Fitting a minibinder to the surface of KdsC

The surface covered by this binder is a patchwork of loops, helices and a little strand, where oily phenylalanine rings sit among charged side chains. It belongs to KdsC, the 3-deoxy-D-manno-octulosonate 8-phosphate phosphatase of a Marinimicrobia bacterium. Every structure and binding outcome here came from computation, not measurement.

The target sequence: MIDKIKLIITDVDGILTDGSIYIGKDGDEYKKFNVLDGAAVKYAQFAKIQIAVISGRYSDATTSRMKELGLNELCFQGALNKIKPYEEIRSKLNLDHHEIAYIGDDLIDIPVLEKVGFPICSNDAHEYVKKISKFCTDSNGGEGVFREVVEFILKSQGRFEETLNSIKEQIYKK

The starting binder, 82 residues long: GSAGNFKKFTPAERKKLRKAADKLYKKVKKLVKEYDKDPKLKGTAEYDKLARDEDFLEFKLEHIDKGHQTVMRTALRFLKSQ

Co-folded model of the target and the binder:
């Protein structure tokens, strides 16, 4: 159940972004990430929930963002078959499917969504992805989907207010 | 911002949603129980879908009872797709 979640794995395009990319003449790629999701990484970490990233598309922008957030060691890109990095992450962390939430939005996400204990999608995810998701966010991709998921999990576990108090104590004790 | 202003479920709408979700849950639970009697059915796609639906509906009912607006919207979407 949701009380057992120890790991959140997120897609990038259509979850941490709205799915848009800017591609320059020389192949440079830019993405727009939401700072609400960045803040939520800290909330999850305070609650000892680990975070990993699996992207079908490779992008230096994703590499840079994940490094900035301290998530580069569990960031896998260029994976058309998302089961492979999913099983690698699961083995590395010694977790069962029921301890894992996955956030996806498109057909490439379906094999992992069908395995995890808590499959999640964005509001604007593909209809078939919504059908196999236990929870669909109110947010569209790029609008703080990861933040919404983290807050939902923490509230469902009864840990949201405790997490906020811990953050306040650390800030105000300085 | 967010995707807009979602209408909150009224108590009457919550009760109606709860009743519809519960009716489907009991139907799915009965089917899963019947499938559990035959070992050849376990691991089939049909069984996996029923077991998933049972788990999803149990989760949705719990959070409808808690008044969780986002889960209620998810549950309504799920019921309409059946």
């Amino acid at each position: 159940m949701i009380d057992k979640i120890k790991l959140i794995i997120t897609d990038v395009d259509g979850i941490l972004t709205d799915g848009s990319i800017y591609i320059g003449k020389d192949g440079d790629e830019y993405k727009k990430f939401n700072v609400l999701d960045g803040a939520a990484v800290k909330y999850a970490q305070f609650a000892k929930i680990q975070i990993a990233v699996i992207s079908g598309r490779y992008s230096d922008a994703t590499t840079s963002r994940m490094k900035e957030l301290g998530l580069n060691e569990l960031c896998f890109q260029g994976a058309l078959n998302k089961i492979k990095p999913y099983e690698e992450i699961r083995s590395k962390l010694n977790l069962d499917h029921h301890e894992i939430a996955y956030i996806g939005d498109d057909l490439i996400d379906i094999p992992v969504l069908e395995k995890v204990g808590f499959p999640i999608c964005s509001n604007d995810a593909h209809e078939y992805v919504k059908k196999i998701s236990k929870f669909c966010t109110d947010s569209n991709g790029g609008e703080g989907v990861f933040r919404e998921v983290v807050e939902f999990i923490l509230k469902s576990q009864g840990r949201f207010e405790e997490t906020l108090n811990s953050i306040k104590e650390q800030i105000y004790k300085k | 911002g967010s995707a807009g202003n979602f209408k909150k479920f009224t108590p009457a709408e919550r009760k109606k949603l709860r009743k519809a979700a519960d009716k489907l849950y009991k139907k799915v639970k009965k089917l899963v129980k019947e499938y559990d009697k035959d070992p050849k059915l376990k691991g089939t796609a049909e069984y996996d879908k029923l077991a998933r639906d049972e788990d999803f509906l149990e989760f949705k009912l719990e959070h409808i009872d808690k008044g969780h607006q986002t889960v209620m919207r998810t549950a309504l979407r799920f019921l309409k797709s059946q």

The binder engaged mainly through its second and third helices. Its F56, F59 and V71 supplied nonpolar packing, while its D55 and R73 formed salt bridges with target K134 and D138, respectively. Each variant was made from the best design so far, and only improvements were carried forward.

F59M, placed in the starting design, seemed strongly unfavorable to predicted binding. The phenylalanine on helix 2 had rested against target F118, K134 and F152, and with methionine the binder had no reliable placement. A flexible chain, although hydrophobic, may be a poor stand-in for a flat ring among other rings.

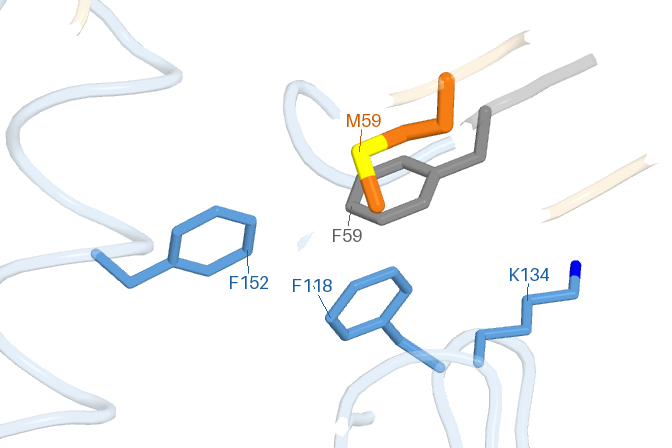
Binder F59M, with the old side chain in gray, the new one in orange, and target F118, K134 and F152 in blue. The close-ups each come from a single predicted structure, whose polar contacts are dashed; only those that persist from model to model count as bonds in the text.

The binder was changed by R52K+V71H, and a large predicted impairment followed. R52 on helix 2 had only grazed target I132, whereas V71 on helix 3 lay against target F135 and F152. No convincing complex emerged. A polar histidine beside those rings is a plausible cause, though the substitutions were not separated.

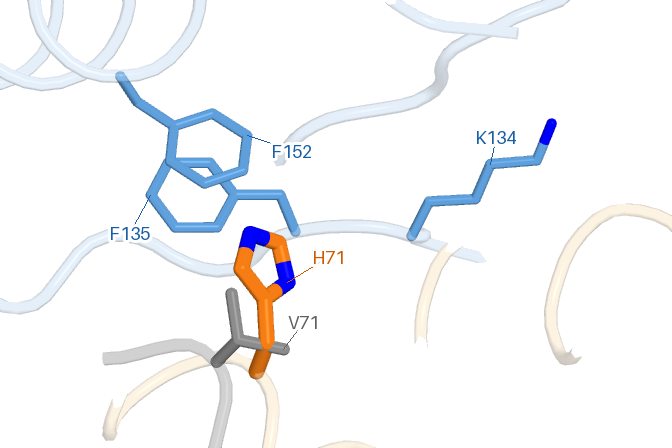
Binder V71H with target K134, F135 and F152.

When the binder carried A3G, its predicted affinity held about steady, and the substitution was not kept. This loop residue brushed target D138 as alanine and target E143 as glycine, so the methyl group probably contributed little.

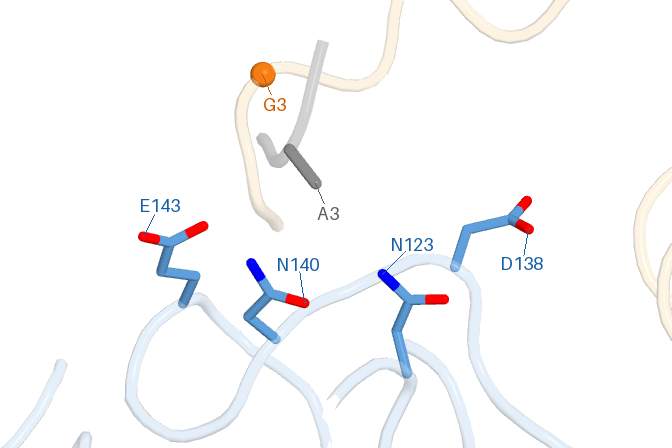
Binder A3G with target N123, D138, N140 and E143.

Against the target, S2P+T70D was predicted to perform far worse than the starting design. The binder's loop residue S2 hardly reached target E143, but T70 on helix 3 nestled against target F135, T137 and D138, hydrogen bonding to the last. The variant could not be placed reliably. Repulsion between the new aspartate and target D138 could explain this, though proline may have contributed.

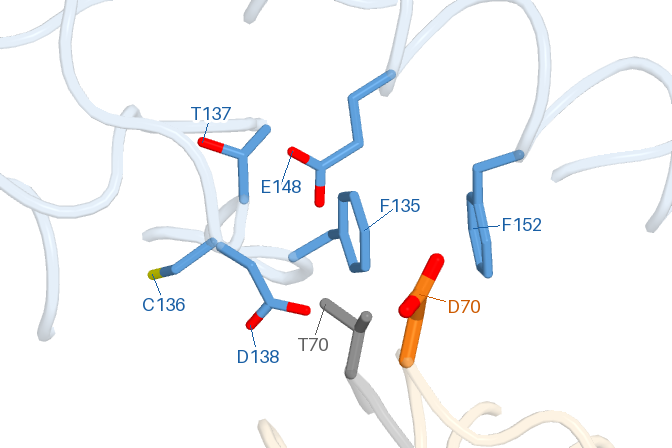
Binder T70D with target residues including F135, T137 and D138.

H68D appeared favorable to predicted binding and was carried forward. In the binder loop before helix 3, histidine had leaned on target F152, while aspartate scarcely touched it. That reduced contact does not explain the gain.

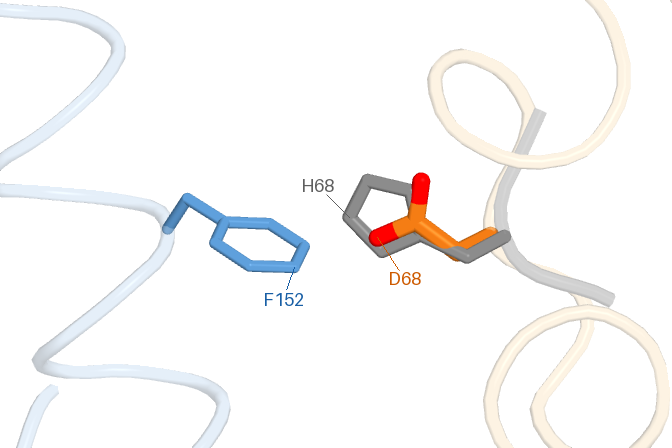
Binder H68D with target F152.

Adding F59Y to the H68D design brought a severe impairment in modelled binding. The packing against target F118, K134 and F152 gave way to an uncertain pose. Tyrosine adds only a hydroxyl, which suggests that this site lacks either the room or a hydrogen bonding partner for it.

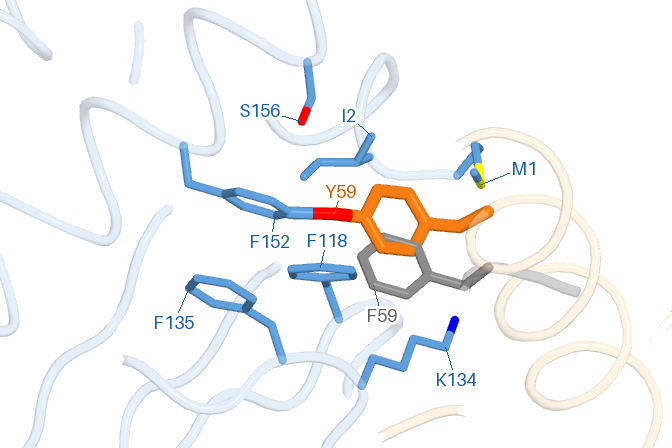
Binder F59Y with target residues including I2, F118, K134 and F152.

With D68Y+V71M, the binder's expected affinity fell sharply. D68 had been at the fringe of target F152, and V71 had pressed against that ring and target F135. No dependable arrangement was found afterward. Both replacements are larger, so crowding is plausible, but neither can be blamed alone.

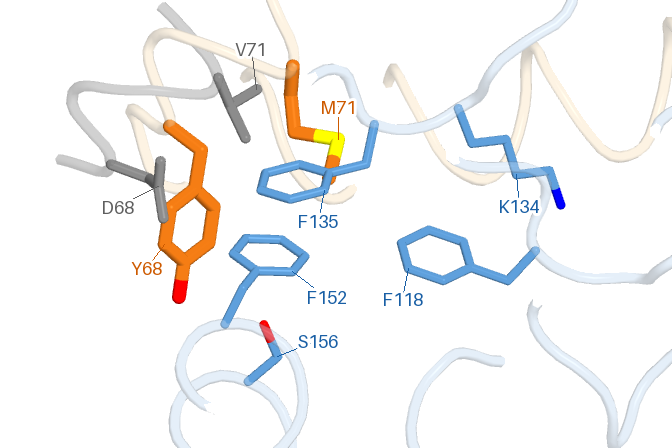
Binder D68Y+V71M with target residues including F118, F135 and F152.

The V71L variant performed worse in prediction than the best design so far. Leucine still met target F135 and F152, as valine had, but binder F56 lost its contact with target I132. The longer side chain may have nudged the binder enough to loosen packing on the other helix.

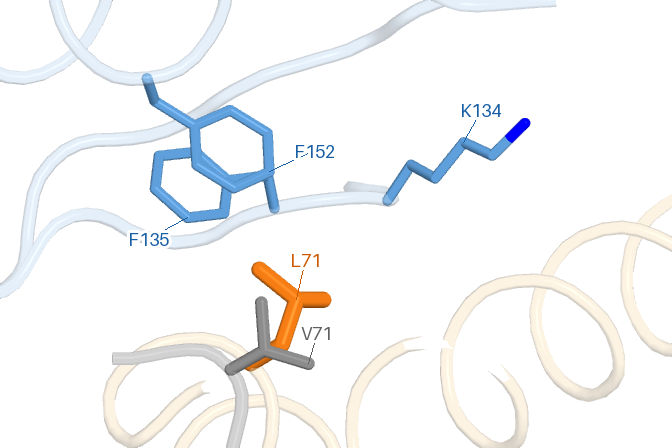
Binder V71L with target K134, F135 and F152.

R52Q+F59P looked highly unfavorable to computed binding. In the best design so far, R52 lay against target I132 and F59 against target F118, K134 and F152, but the variant had no trustworthy pose. Proline removes the ring and tends to disrupt helices, although the shorter, neutral glutamine could also have mattered.

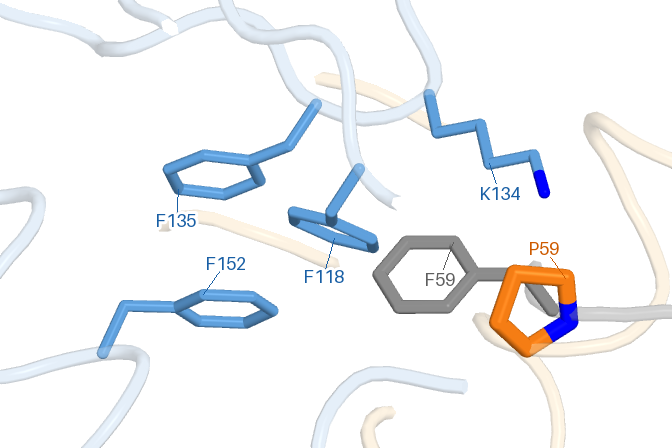
Binder F59P with target F118, K134, F135 and F152.

Helix 3 was changed by R73M+R77L, and predicted binding suffered greatly. R73 had paired with target D138, while R77 sat near the like charge of target K130. With both made nonpolar, the binder's position became uncertain. Losing the salt bridge may have outweighed any relief from repulsion.

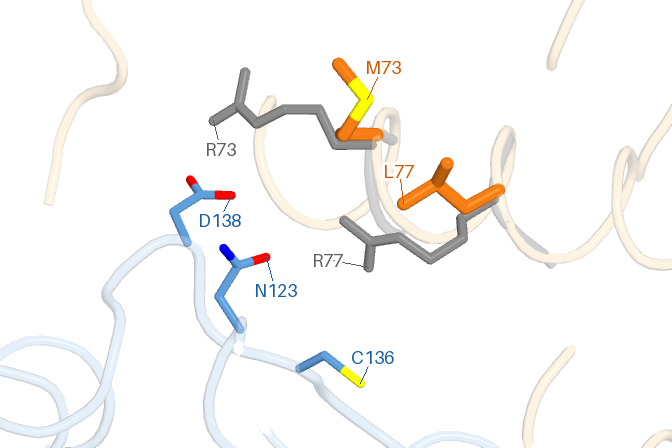
Binder R73M+R77L, laid onto the earlier design's pose, with target N123, C136 and D138.

Given R52N, the binder's predicted affinity dropped steeply. Arginine had rested on target I132, and asparagine yielded no credible complex. Arginine offers a long stretch of carbon as well as a charge, and a short, neutral amide probably replaces neither.

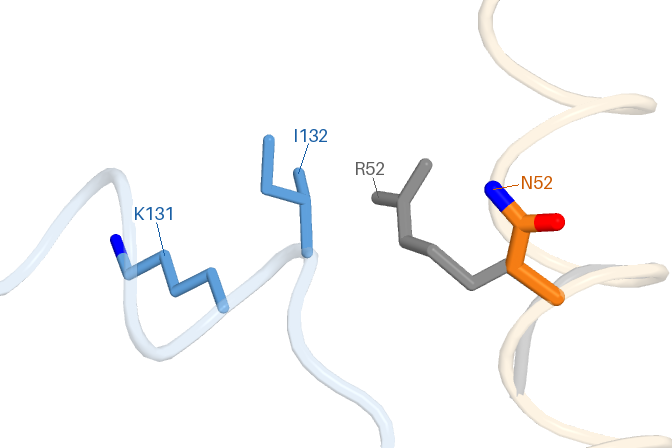
Binder R52N, laid onto the earlier design's pose, with target K131 and I132.

Against the target, F59D was computed to fare far worse than the best design so far. No settled pose replaced the ring's contacts with target F118, K134 and F152. Any attraction to the lysine was presumably too small to pay for burying a charge beside aromatic rings.

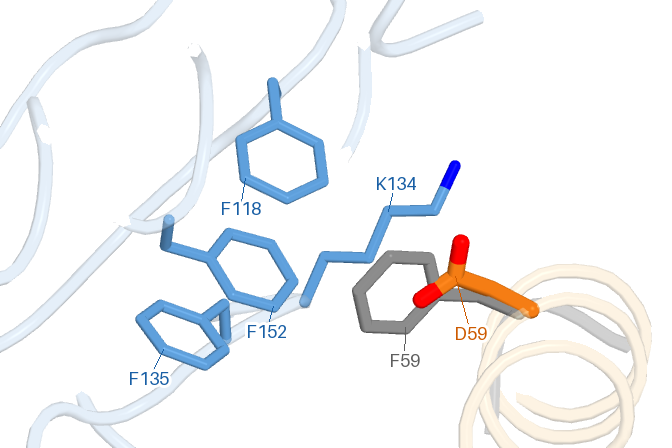
Binder F59D, laid onto the earlier design's pose, with target F118, K134, F135 and F152.

F56H seemed very unfavorable to modelled binding. This phenylalanine on helix 2 had covered target I132, S133 and K134, and the histidine variant could not be positioned with confidence. Histidine keeps a ring but is much more polar, which suggests that oiliness mattered here.

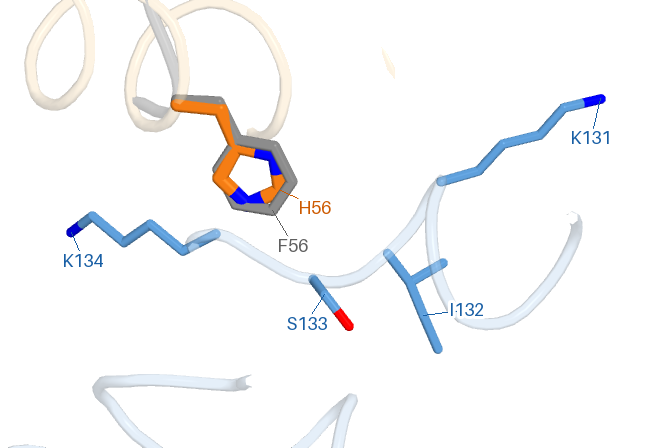
Binder F56H, laid onto the earlier design's pose, with target K131, I132, S133 and K134.

The binder received S2Q+F59I, and the result was a large loss in predicted binding. S2 had merely skimmed target N140, whereas F59 was seated on target F118, K134 and F152. The variant lacked a reliable pose. Losing the ring is the likelier cause, given the single substitutions at that position, but this pair cannot prove it.

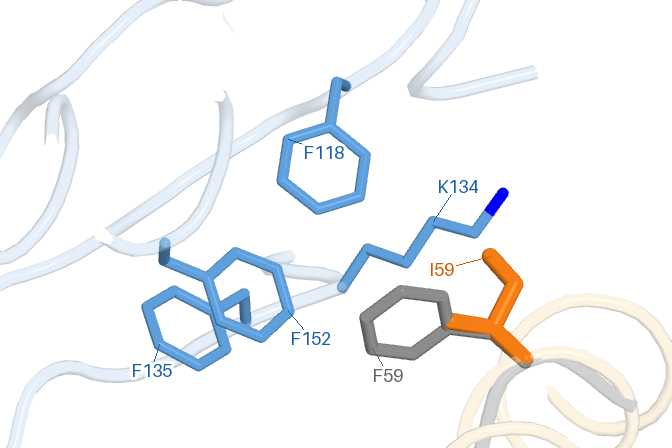
Binder F59I, laid onto the earlier design's pose, with target F118, K134, F135 and F152.

When the binder carried R73T, its computed affinity fell a long way. The arginine's salt bridge to target D138 was removed, and no clear bound arrangement remained. Threonine has neither the charge nor the reach, and because R77 was unchanged, this result points more directly to the value of that pairing.

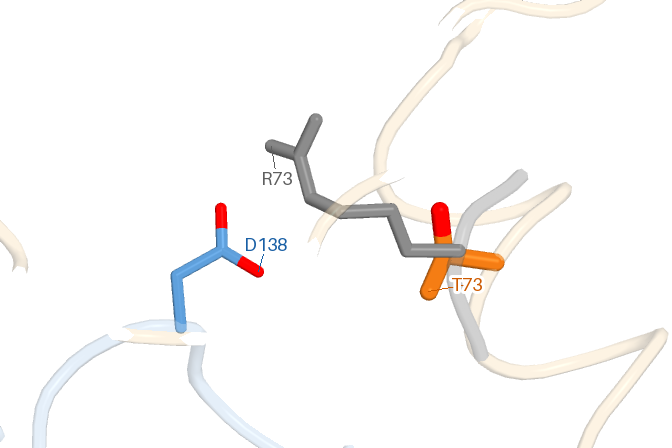
Binder R73T with target D138.

The S2P+F56I variant was predicted to outperform the best design so far, and both substitutions were kept alongside H68D. Binder position 2 traded a glancing contact with target N140 for one with E143. I56 still lay on target I132 and S133 but gave up K134, against which binder D55 now packed. Binder T74 lost its hydrogen bond to the backbone of target C136. A smaller hydrophobic residue evidently could serve at position 56, and proline may have stiffened its loop, but the credit belongs to the pair.

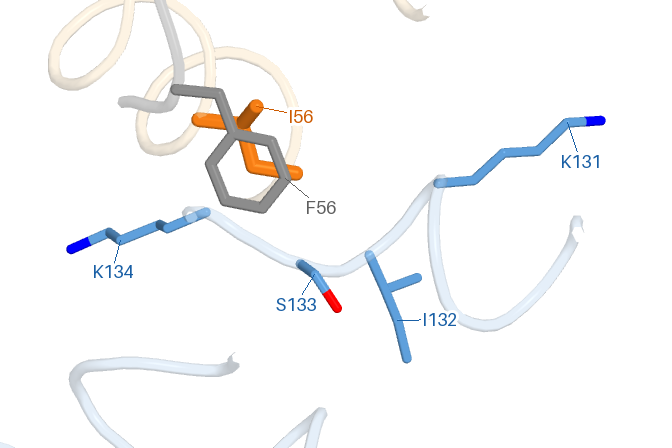
Binder F56I with target K131, I132, S133 and K134.

K60F, placed in that new design, appeared favorable to predicted binding and was kept. The lysine on helix 2 had hydrogen bonded to the backbone of target K134, and phenylalanine packed against that residue instead. Elsewhere, binder F59 reached target I2, and binder T74 gained packing on target F135 and recovered its bond to C136. Packing was lost between binder R52, D55 and I56 and target I132, K134 and S133, respectively. The long carbon chain of a lysine makes a good partner for a ring, and the binder may have settled into a better overall fit.

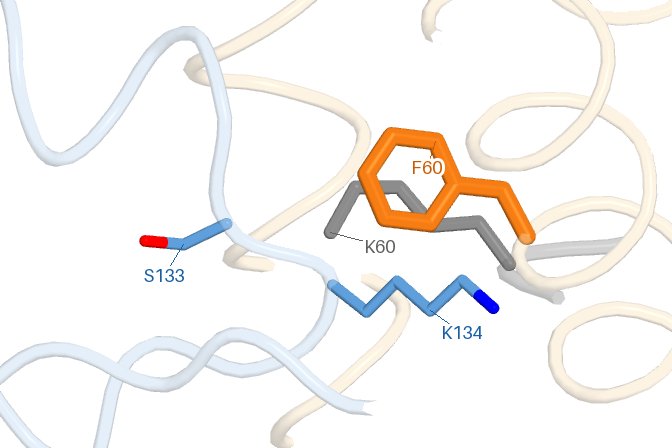
Binder K60F with target S133 and K134.

The binder was changed by D55Y, and a heavy predicted impairment followed. The aspartate on helix 2 had formed a salt bridge with target K134, and tyrosine left the pose unresolved. Lost charge, added bulk or both could be responsible.

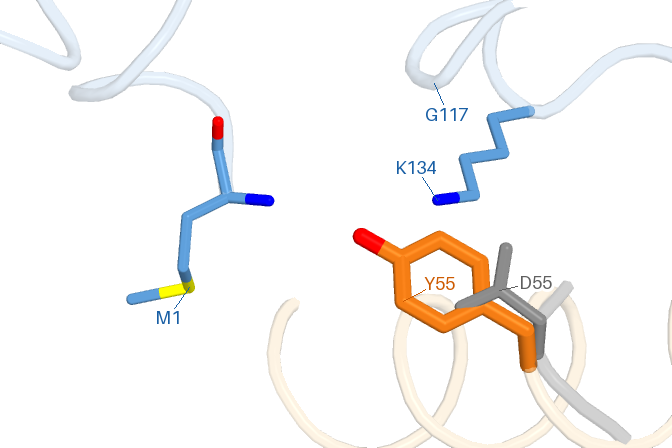
Binder D55Y, laid onto the earlier design's pose, with target M1, G117 and K134.

The best design overall carried S2P+F56I+K60F+H68D. It was predicted to bind far better than the start, with a confidently modelled interface.

Its sequence: GPAGNFKKFTPAERKKLRKAADKLYKKVKKLVKEYDKDPKLKGTAEYDKLARDEDILEFFLEHIDKGDQTVMRTALRFLKSQ

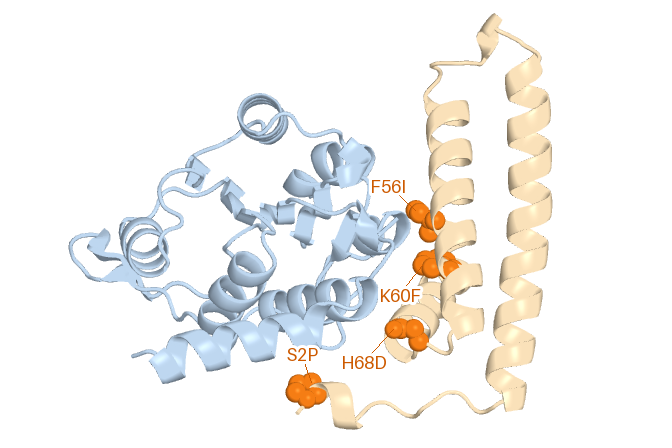
The whole final complex, with the target in pale blue, the binder in pale orange and the side chains that differ from the start as orange spheres.

For this surface, the predictions favor a closely fitted hydrophobic center. That means phenylalanine at binder position 59, against target I2, F118, K134 and F152, and a compact valine at 71, against target F135 and F152. Beside them, they favor a nonpolar residue such as isoleucine at binder position 56, over target I132, and phenylalanine at 60, along target K134. Aspartate was preferred to histidine at binder position 68, for unclear reasons.

Around that center, the predictions favor complementary charges: binder D55 for target K134, binder R73 for target D138, and a long arginine at binder position 52, which paired with target E114 in the final model. Binder T70 and T74 added packing and hydrogen bonds, to target D138 and the C136 backbone respectively, though neither was tested alone. The changes to avoid are replacing the ring at binder position 59, even with tyrosine, enlarging 71, making 56 polar, and neutralizing the residues that form the salt bridges.